Client: The target is an SRPBCC domain-containing protein from Nocardioides.

Target sequence: MDVTACIYSPDGALRLEPDEFLDAALLWWPDAVAVDVRRRIPRSRRVGVRIEAPGERPFQVRLSQDGTELVTDGDHVQQIWFAIWARSRVPYDAPGRLVLVTADASEAALLTPGMTPREVWAAWRGQSEEWQRFARGWLAGTLAG

Starting minibinder: SPEKEYKILLEILEDYQEAFKETREFFEKNGVSDEDVFETEKEFLEILKILFALIEKVEKKMNQ

In silico complex, binder last:
Amino acid sequence: MDVTACIYSPDGALRLEPDEFLDAALLWWPDAVAVDVRRRIPRSRRVGVRIEAPGERPFQVRLSQDGTELVTDGDHVQQIWFAIWARSRVPYDAPGRLVLVTADASEAALLTPGMTPREVWAAWRGQSEEWQRFARGWLAGTLAG
Amino acid sequence: SPEKEYKILLEILEDYQEAFKETREFFEKNGVSDEDVFETEKEFLEILKILFALIEKVEKKMNQ
Repeated sequence: MDVTACIYSPDGALRLEPDEFLDAALLWWPDAVAVDVRRRIPRSRRVGVRIEAPGERPFQVRLSQDGTELVTDGDHVQQIWFAIWARSRVPYDAPGRLVLVTADASEAALLTPGMTPREVWAAWRGQSEEWQRFARGWLAGTLAG
Repeated sequence: SPEKEYKILLEILEDYQEAFKETREFFEKNGVSDEDVFETEKEFLEILKILFALIEKVEKKMNQ
């Protein structure tokens, strides 16, 4: 199982209402169903979808309570399409960064408008100059050692 | 000083990564359900976002 990944904006460019999230997710993933997200103390209403397409590993996509973060437990390929979808929820010309990060802090990618799956894969795998600059910017002390 | 703050934050990031690795090893060893794994990793991600924001803020001070 791949590590959980999230997409958020350090600049506040991403905010979705629950209905907006569900409508967009159900359109993008035809096999998706809304799920009752189990709650813990102190939890409010969370929204999510479960996607069980034939021939693919089942996975979930969830929206945070304040609508500013999207998370998934999908595999590598599922995360690429998740990233393309998530970027499309922000206007093409919106100011601000949208980033994909893995929970183990090993990978991060800057998501730009209109990325193809190949471009997401390259950025996420640290093959692009944008990824390298991003990684060096916040990992400089750790990696320089 | 911002240089000292930066060093401390990077040490905290290393501790975060080690704690995450140990948590994943625990999950695999004990057969923790996929749902519990997902919920726990989301908690890690909330911490990570805060840490990234702090690191970036200090880096900007250092680059003035």

Consultant: The structures and outcomes discussed here are a model's predictions, plausible but untested by experiment.

Client: What does T23S do in the binder's first helix?

Consultant: It is predicted to be neutral, so the baseline stays. Neither threonine nor serine makes lasting contact with the target, so the missing methyl group probably matters little. Next door, the binder's R24 gains contacts with the target's D2 and V3.

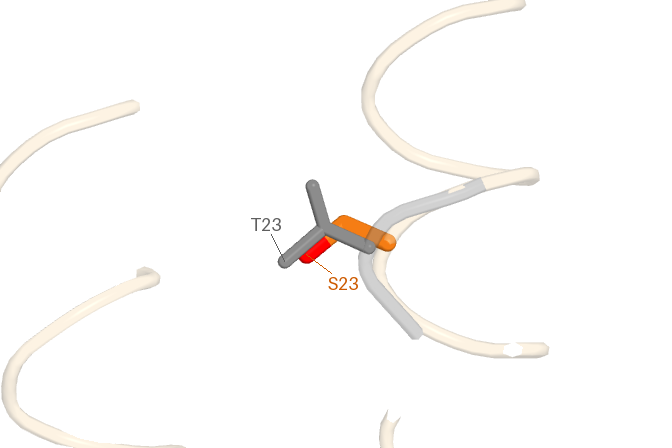
T23S, with no target residue near enough to draw; close-ups show old side chains in gray, new ones in orange and target residues in blue. Only one of the repeated predictions is pictured each time, with dashes for its possible hydrogen bonds; some don't hold up in repeat predictions, and the text doesn't count them.

Client: What about F38L+L45N, in the second helix?

Consultant: Predicted binding is much weaker, and the model cannot place the mutant reliably. F38 lies against the target's T4, Q60, R62, V71, T72 and D73, while L45 rests on its C6 and A103. Leucine may cover less than the ring does, and asparagine brings a polar group into a nonpolar contact. Either could be responsible.

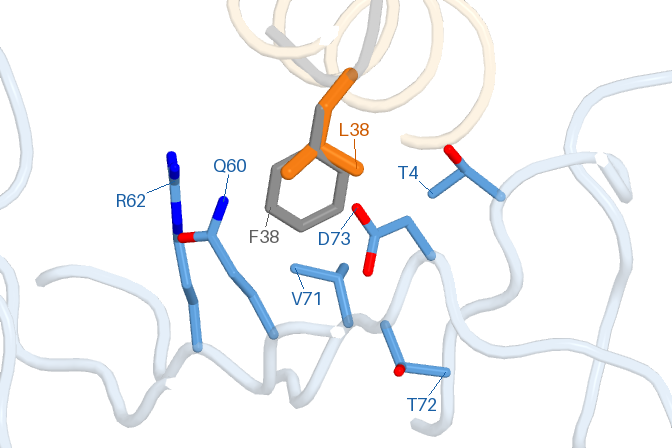
F38L, overlaid on the baseline pose, with target residues T4, Q60, R62, V71, T72 and D73.

Client: And E41S+L45W?

Consultant: This mutant ranks far worse, with no dependable binding pose. The binder's E41 hydrogen-bonds to both the backbone and the side chain of the target's T4, which serine may be too short to reach. Tryptophan also adds bulk where L45 meets the target's C6 and A103. The pair doesn't separate these effects.

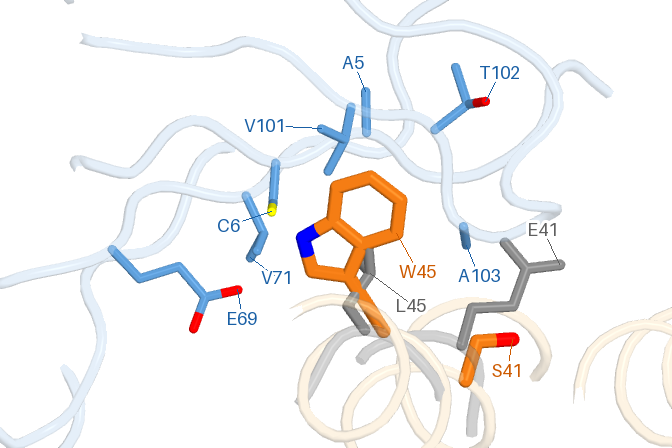
L45W and E41S, overlaid on the baseline pose, near target residues C6, E69, V71, V101 and A103.

Client: How does E14K+E41L fare?

Consultant: It is predicted to be strongly deleterious, and its placement is uncertain. E14, in the first helix, only grazes the target's T142, whereas leucine at 41 cannot make glutamate's hydrogen bonds to the target's T4. I suspect the loss of E41, though the charge reversal at 14 could contribute.

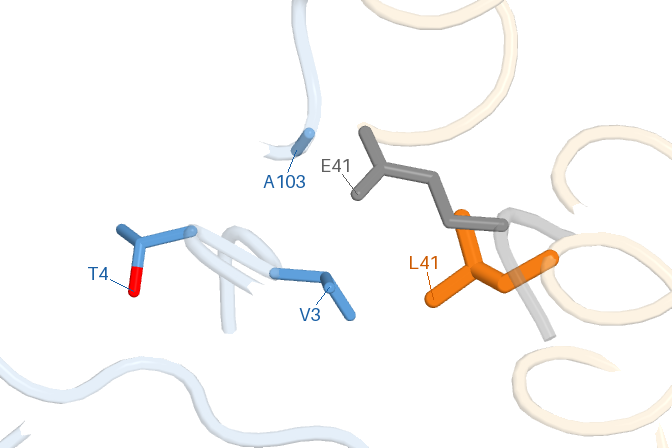
E41L beside target residues V3, T4 and A103.

Client: What happens with Y16F+E35F, one change in each helix?

Consultant: The pair is predicted to weaken binding sharply, leaving no convincing pose. Y16 hydrogen-bonds to the backbone of the target's A103 and leans on its A105. E35 hydrogen-bonds to the target's Q60 and forms a salt bridge with its R62. Phenylalanine lacks the polar groups for either job, so both changes are suspects.

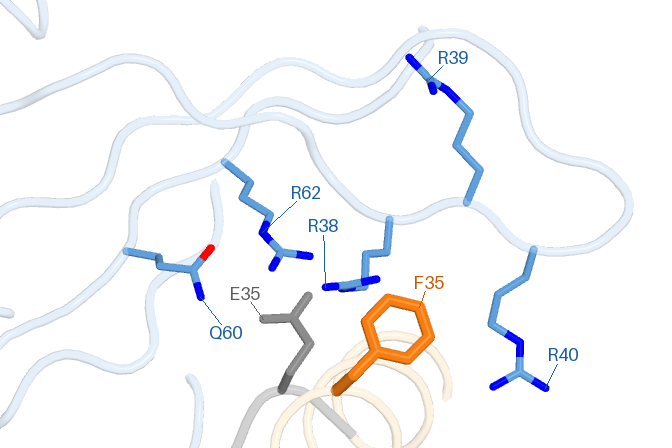
E35F, overlaid on the baseline pose, among target residues R38, R39, R40, Q60 and R62.

Client: And F20I by itself?

Consultant: It ranks far worse, and the model no longer settles on a pose. F20 extends from the first helix onto the target's V3, A103 and D104. Isoleucine is also hydrophobic, but shorter and branched, which suggests that this spot needs the ring's reach and flat shape.

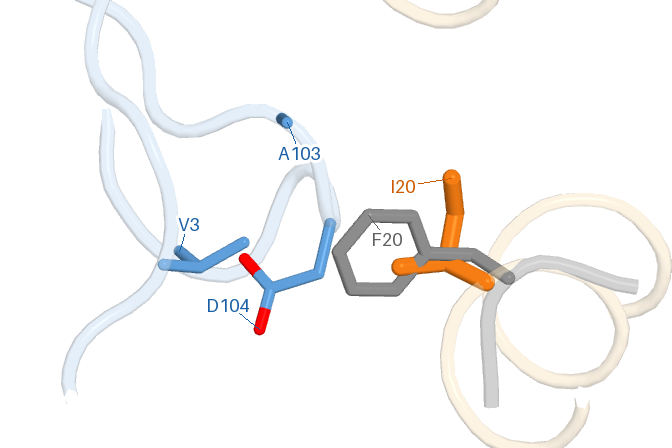
F20I with target residues V3, A103 and D104.

Client: What about F52L+I55M, farther along the second helix?

Consultant: This is predicted to be beneficial, and it becomes the baseline. F52 rests on the target's V101, while L52 lightly touches its Y8 and L139. I55 has no lasting contact, and M55 just reaches the target's L139. The more flexible side chains may fit better, but such faint contacts don't really explain the gain.

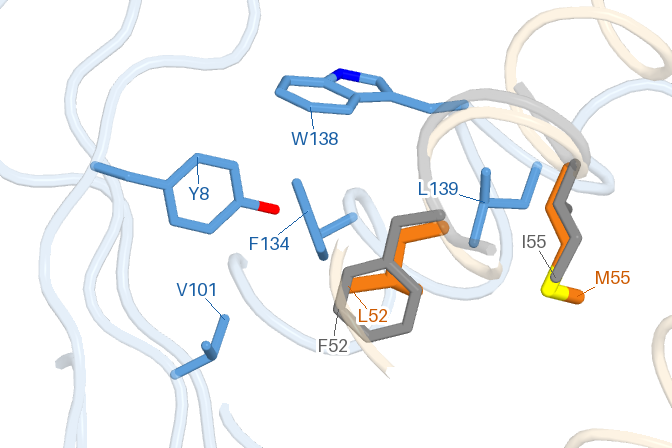
F52L and I55M near target residues Y8, V101, F134, W138 and L139.

Client: How does K49L+E59M compare with that?

Consultant: Predicted binding is stronger, so both changes are carried forward. L49 keeps the lysine's packing against the target's Y8 and E69 but gives up the salt bridge to E69. The binder's E46 also no longer sits close to that like charge. Near the second helix's end, M59 contacts the target's G137, where E59 contacted its A140. Nonpolar side chains may suit these spots, though neither change can take the credit alone.

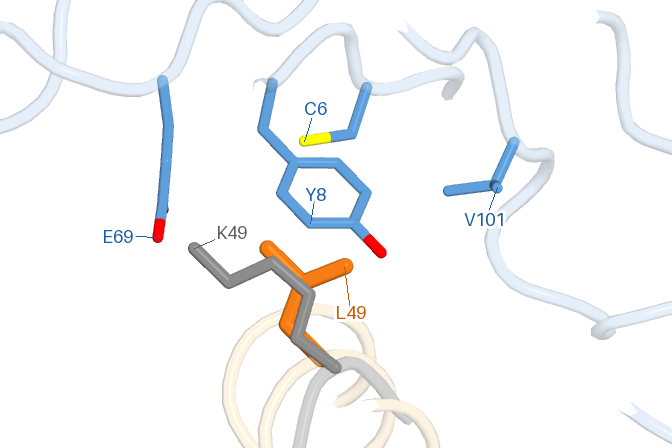
K49L with target residues C6, Y8, E69 and V101.

Client: What does R24I+F38T do?

Consultant: It ranks far below the baseline and has no reliable pose. In this baseline, R24 only brushes the target's M1, D2 and V3. F38 covers the broad patch around the target's R62 and V71, which a small threonine is unlikely to fill. That is my main suspect, but R24I may matter too.

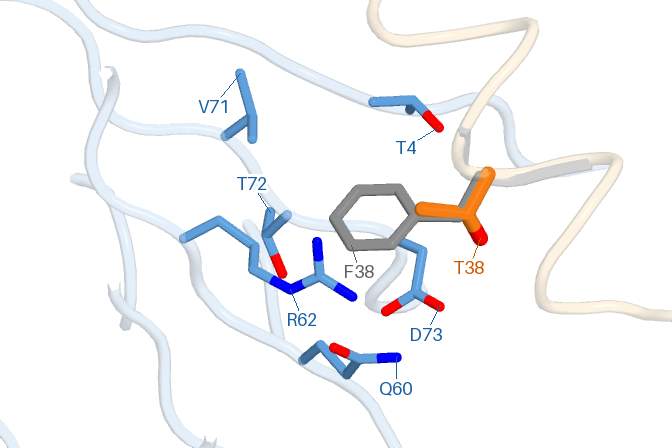
F38T, overlaid on the baseline pose, with target residues T4, Q60, R62, V71, T72 and D73.

Client: And K42R+E56D, both in the second helix?

Consultant: Predicted binding is about the same, and neither change is kept. K42 rests on the target's V71, close to its positively charged R46 and R62. Arginine adds packing against R62 but still brings a like charge beside it. D56 preserves the salt bridge to the target's R97, yet lies near its negative D11. Small gains and costs may cancel.

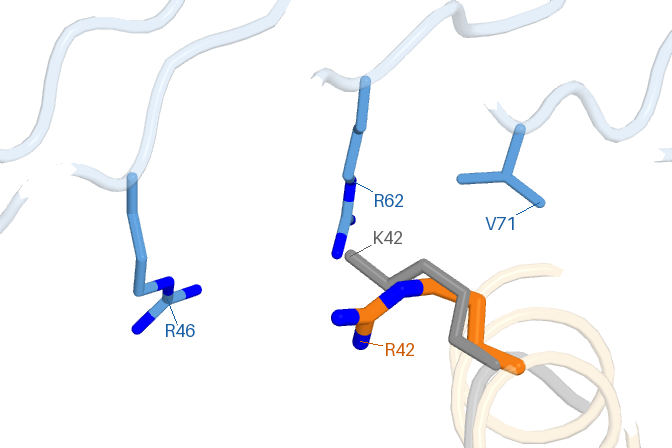
K42R beside target residues R46, R62 and V71.

Client: What about R24M+M59F?

Consultant: The prediction is strongly deleterious, with no trustworthy placement. Methionine removes the charge and hydrogen-bonding groups that R24 holds near the target's M1, D2 and V3. Phenylalanine puts a rigid ring where M59 meets the target's G137. Both original contacts are modest and don't readily explain so large a drop.

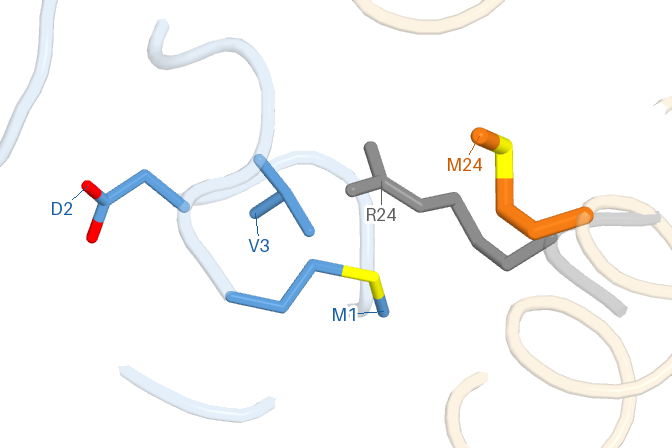
R24M, overlaid on the baseline pose, with target residues M1, D2 and V3.

Client: How does K42I do?

Consultant: It is predicted to strengthen binding and joins the baseline. Isoleucine packs against the target's V71 and R62 without putting a positive charge near its R46 and R62. Since arginine made the same packing contacts in a neutral mutant, relief of charge repulsion is the likely reason. The binder's R24 and V37 also gain packing on the target's V3 and M1, respectively.

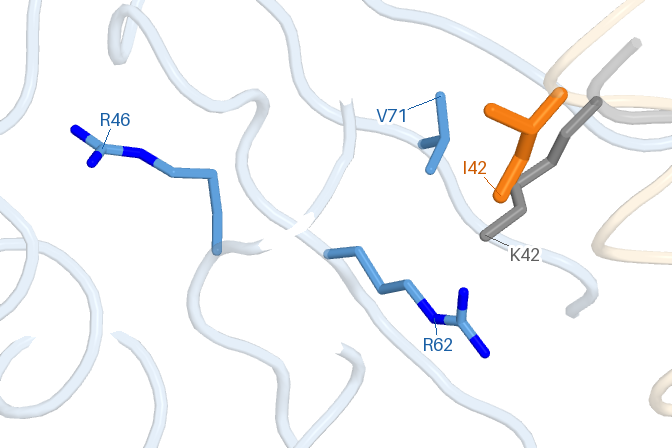
K42I beside target residues R46, R62 and V71.

Client: And L13M+F20K, in the first helix?

Consultant: That mutant ranks much worse. L13 touches the target's W131 in this baseline, but methionine holds no lasting contact. K20 still reaches the target's A103 and D104 while losing V3. The binder's Q17 also lets go of the target's A105, and R24 loses its hydrogen bond to the backbone of the target's M1. The helix seems to loosen, which fits a need for the ring at 20, although L13M may share the blame.

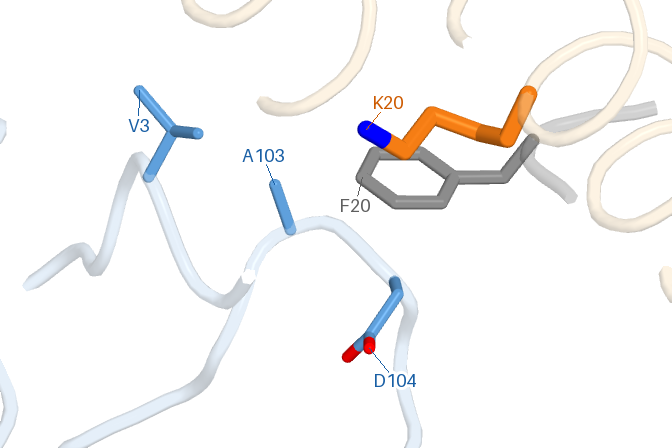
F20K with target residues V3, A103 and D104.

Client: What happens with L49K+M59Y?

Consultant: The pair is predicted to be neutral, so L49 and M59 stay. Lysine regains the salt bridge to the target's E69 and keeps the packing on its Y8. Tyrosine rests on the target's A140, as M59 does in this baseline. Unless the changes offset each other, both positions have some latitude, and the earlier gain from K49L+E59M may owe more to replacing E59.

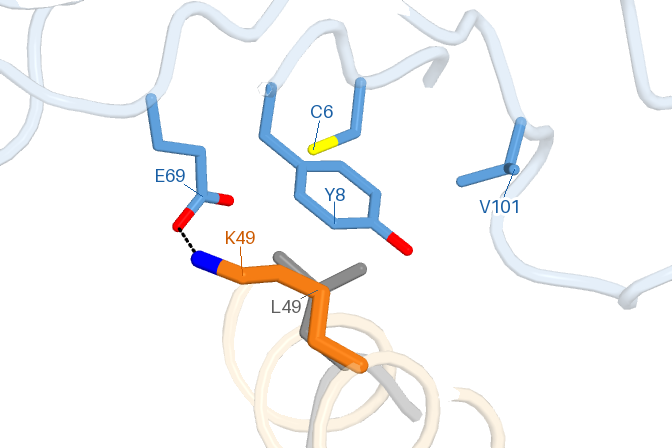
L49K with target residues C6, Y8, E69 and V101.

Client: What about E35P+M59L?

Consultant: Predicted binding is far weaker, and the pose is unresolved. Proline cannot reproduce E35's bonds to the target's Q60 and R62, and it may disturb the start of the second helix. Swapping leucine for M59, against the target's A140, looks milder. E35P is the likelier cause, though it isn't isolated.

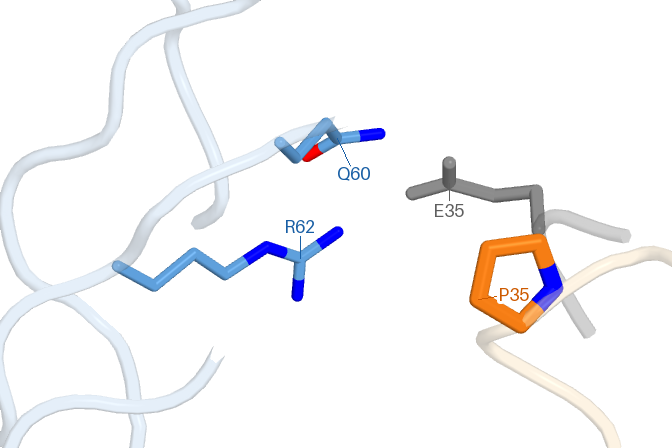
E35P, overlaid on the baseline pose, with target residues Q60 and R62.

Client: And L45W+A53I?

Consultant: It ranks level with the baseline and isn't adopted. L45 contacts the target's T4, C6 and A103. Tryptophan keeps C6, trades the others for Y8 and V101, and hydrogen-bonds to the target's E69. I53 loses alanine's faint contact with the target's Y8. So a large ring can fit at 45, which points toward E41S in the earlier E41S+L45W mutant, although the baseline has changed since then.

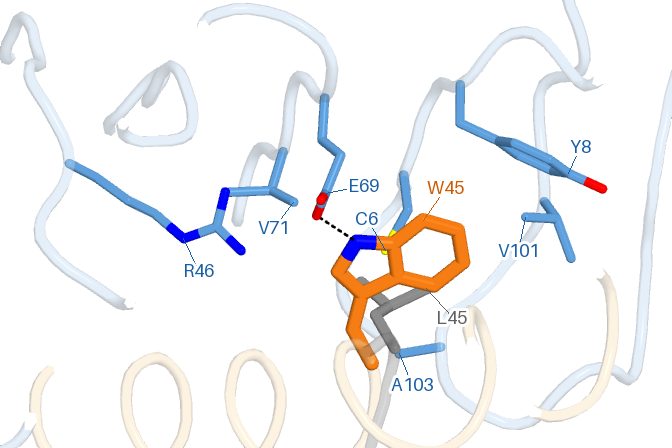
L45W among target residues C6, Y8, R46, E69, V71, V101 and A103.

Client: What does A53N do?

Consultant: The predicted effect is neutral, and alanine stays. A53 only skims the target's Y8, and asparagine makes no lasting contact. The neighboring L52 loses its packing on the target's L139 without an evident cost. Position 53 appears to contribute little to the interface.

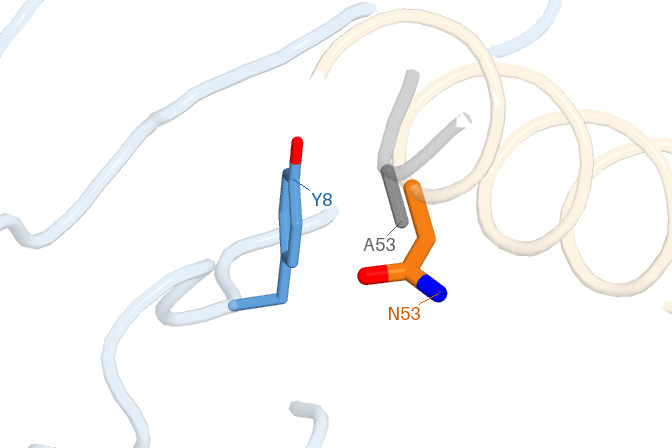
A53N near target residue Y8.

Client: Which design comes out best overall?

Consultant: The one carrying K42I+K49L+F52L+I55M+E59M. It ranks far better than the starting design, and its interface is predicted with confidence.

Final sequence: SPEKEYKILLEILEDYQEAFKETREFFEKNGVSDEDVFETEIEFLEILLILLALMEKVMKKMNQ

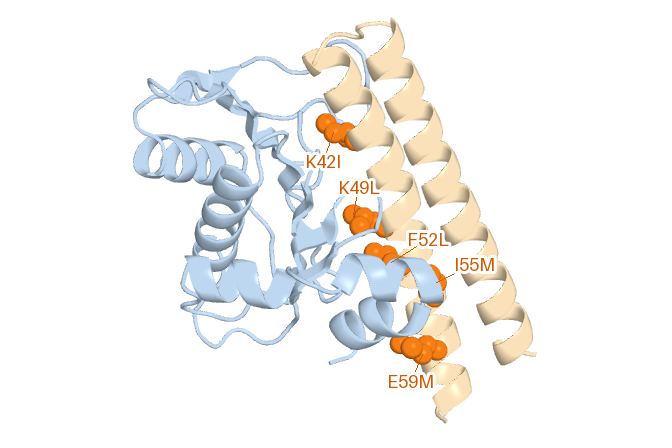
The final complex, with the target in pale blue, the binder in pale orange and side chains that differ from the start as orange spheres.

Client: What does this target want from a binder?

Consultant: The predictions favor aromatic rings at binder position 20, against the target's V3, A103 and D104, and at 38, across the patch around its R62 and V71. They also favor keeping the polar contacts: E41 with the target's T4, E35 with its Q60 and R62, and Y16 and R24 with its backbone. Of these positions, only 20 is changed on its own, so the case for the others rests on contacts and paired changes.

Along the second helix, the predictions favor an uncharged, hydrophobic side chain at 42, beside the target's arginines, and a sizable hydrophobic one at 45, over its C6. Leucines at 49 and 52 and methionines at 55 and 59 suit the stretch facing the target's Y8, L139 and A140, though 49 and 59 appear to accept alternatives. Positions 23 and 53 seem tolerant. The things to avoid are replacing the rings at 20 and 38, stripping the hydrogen-bonding groups from 16, 24, 35 and 41, and placing a positive charge at 42.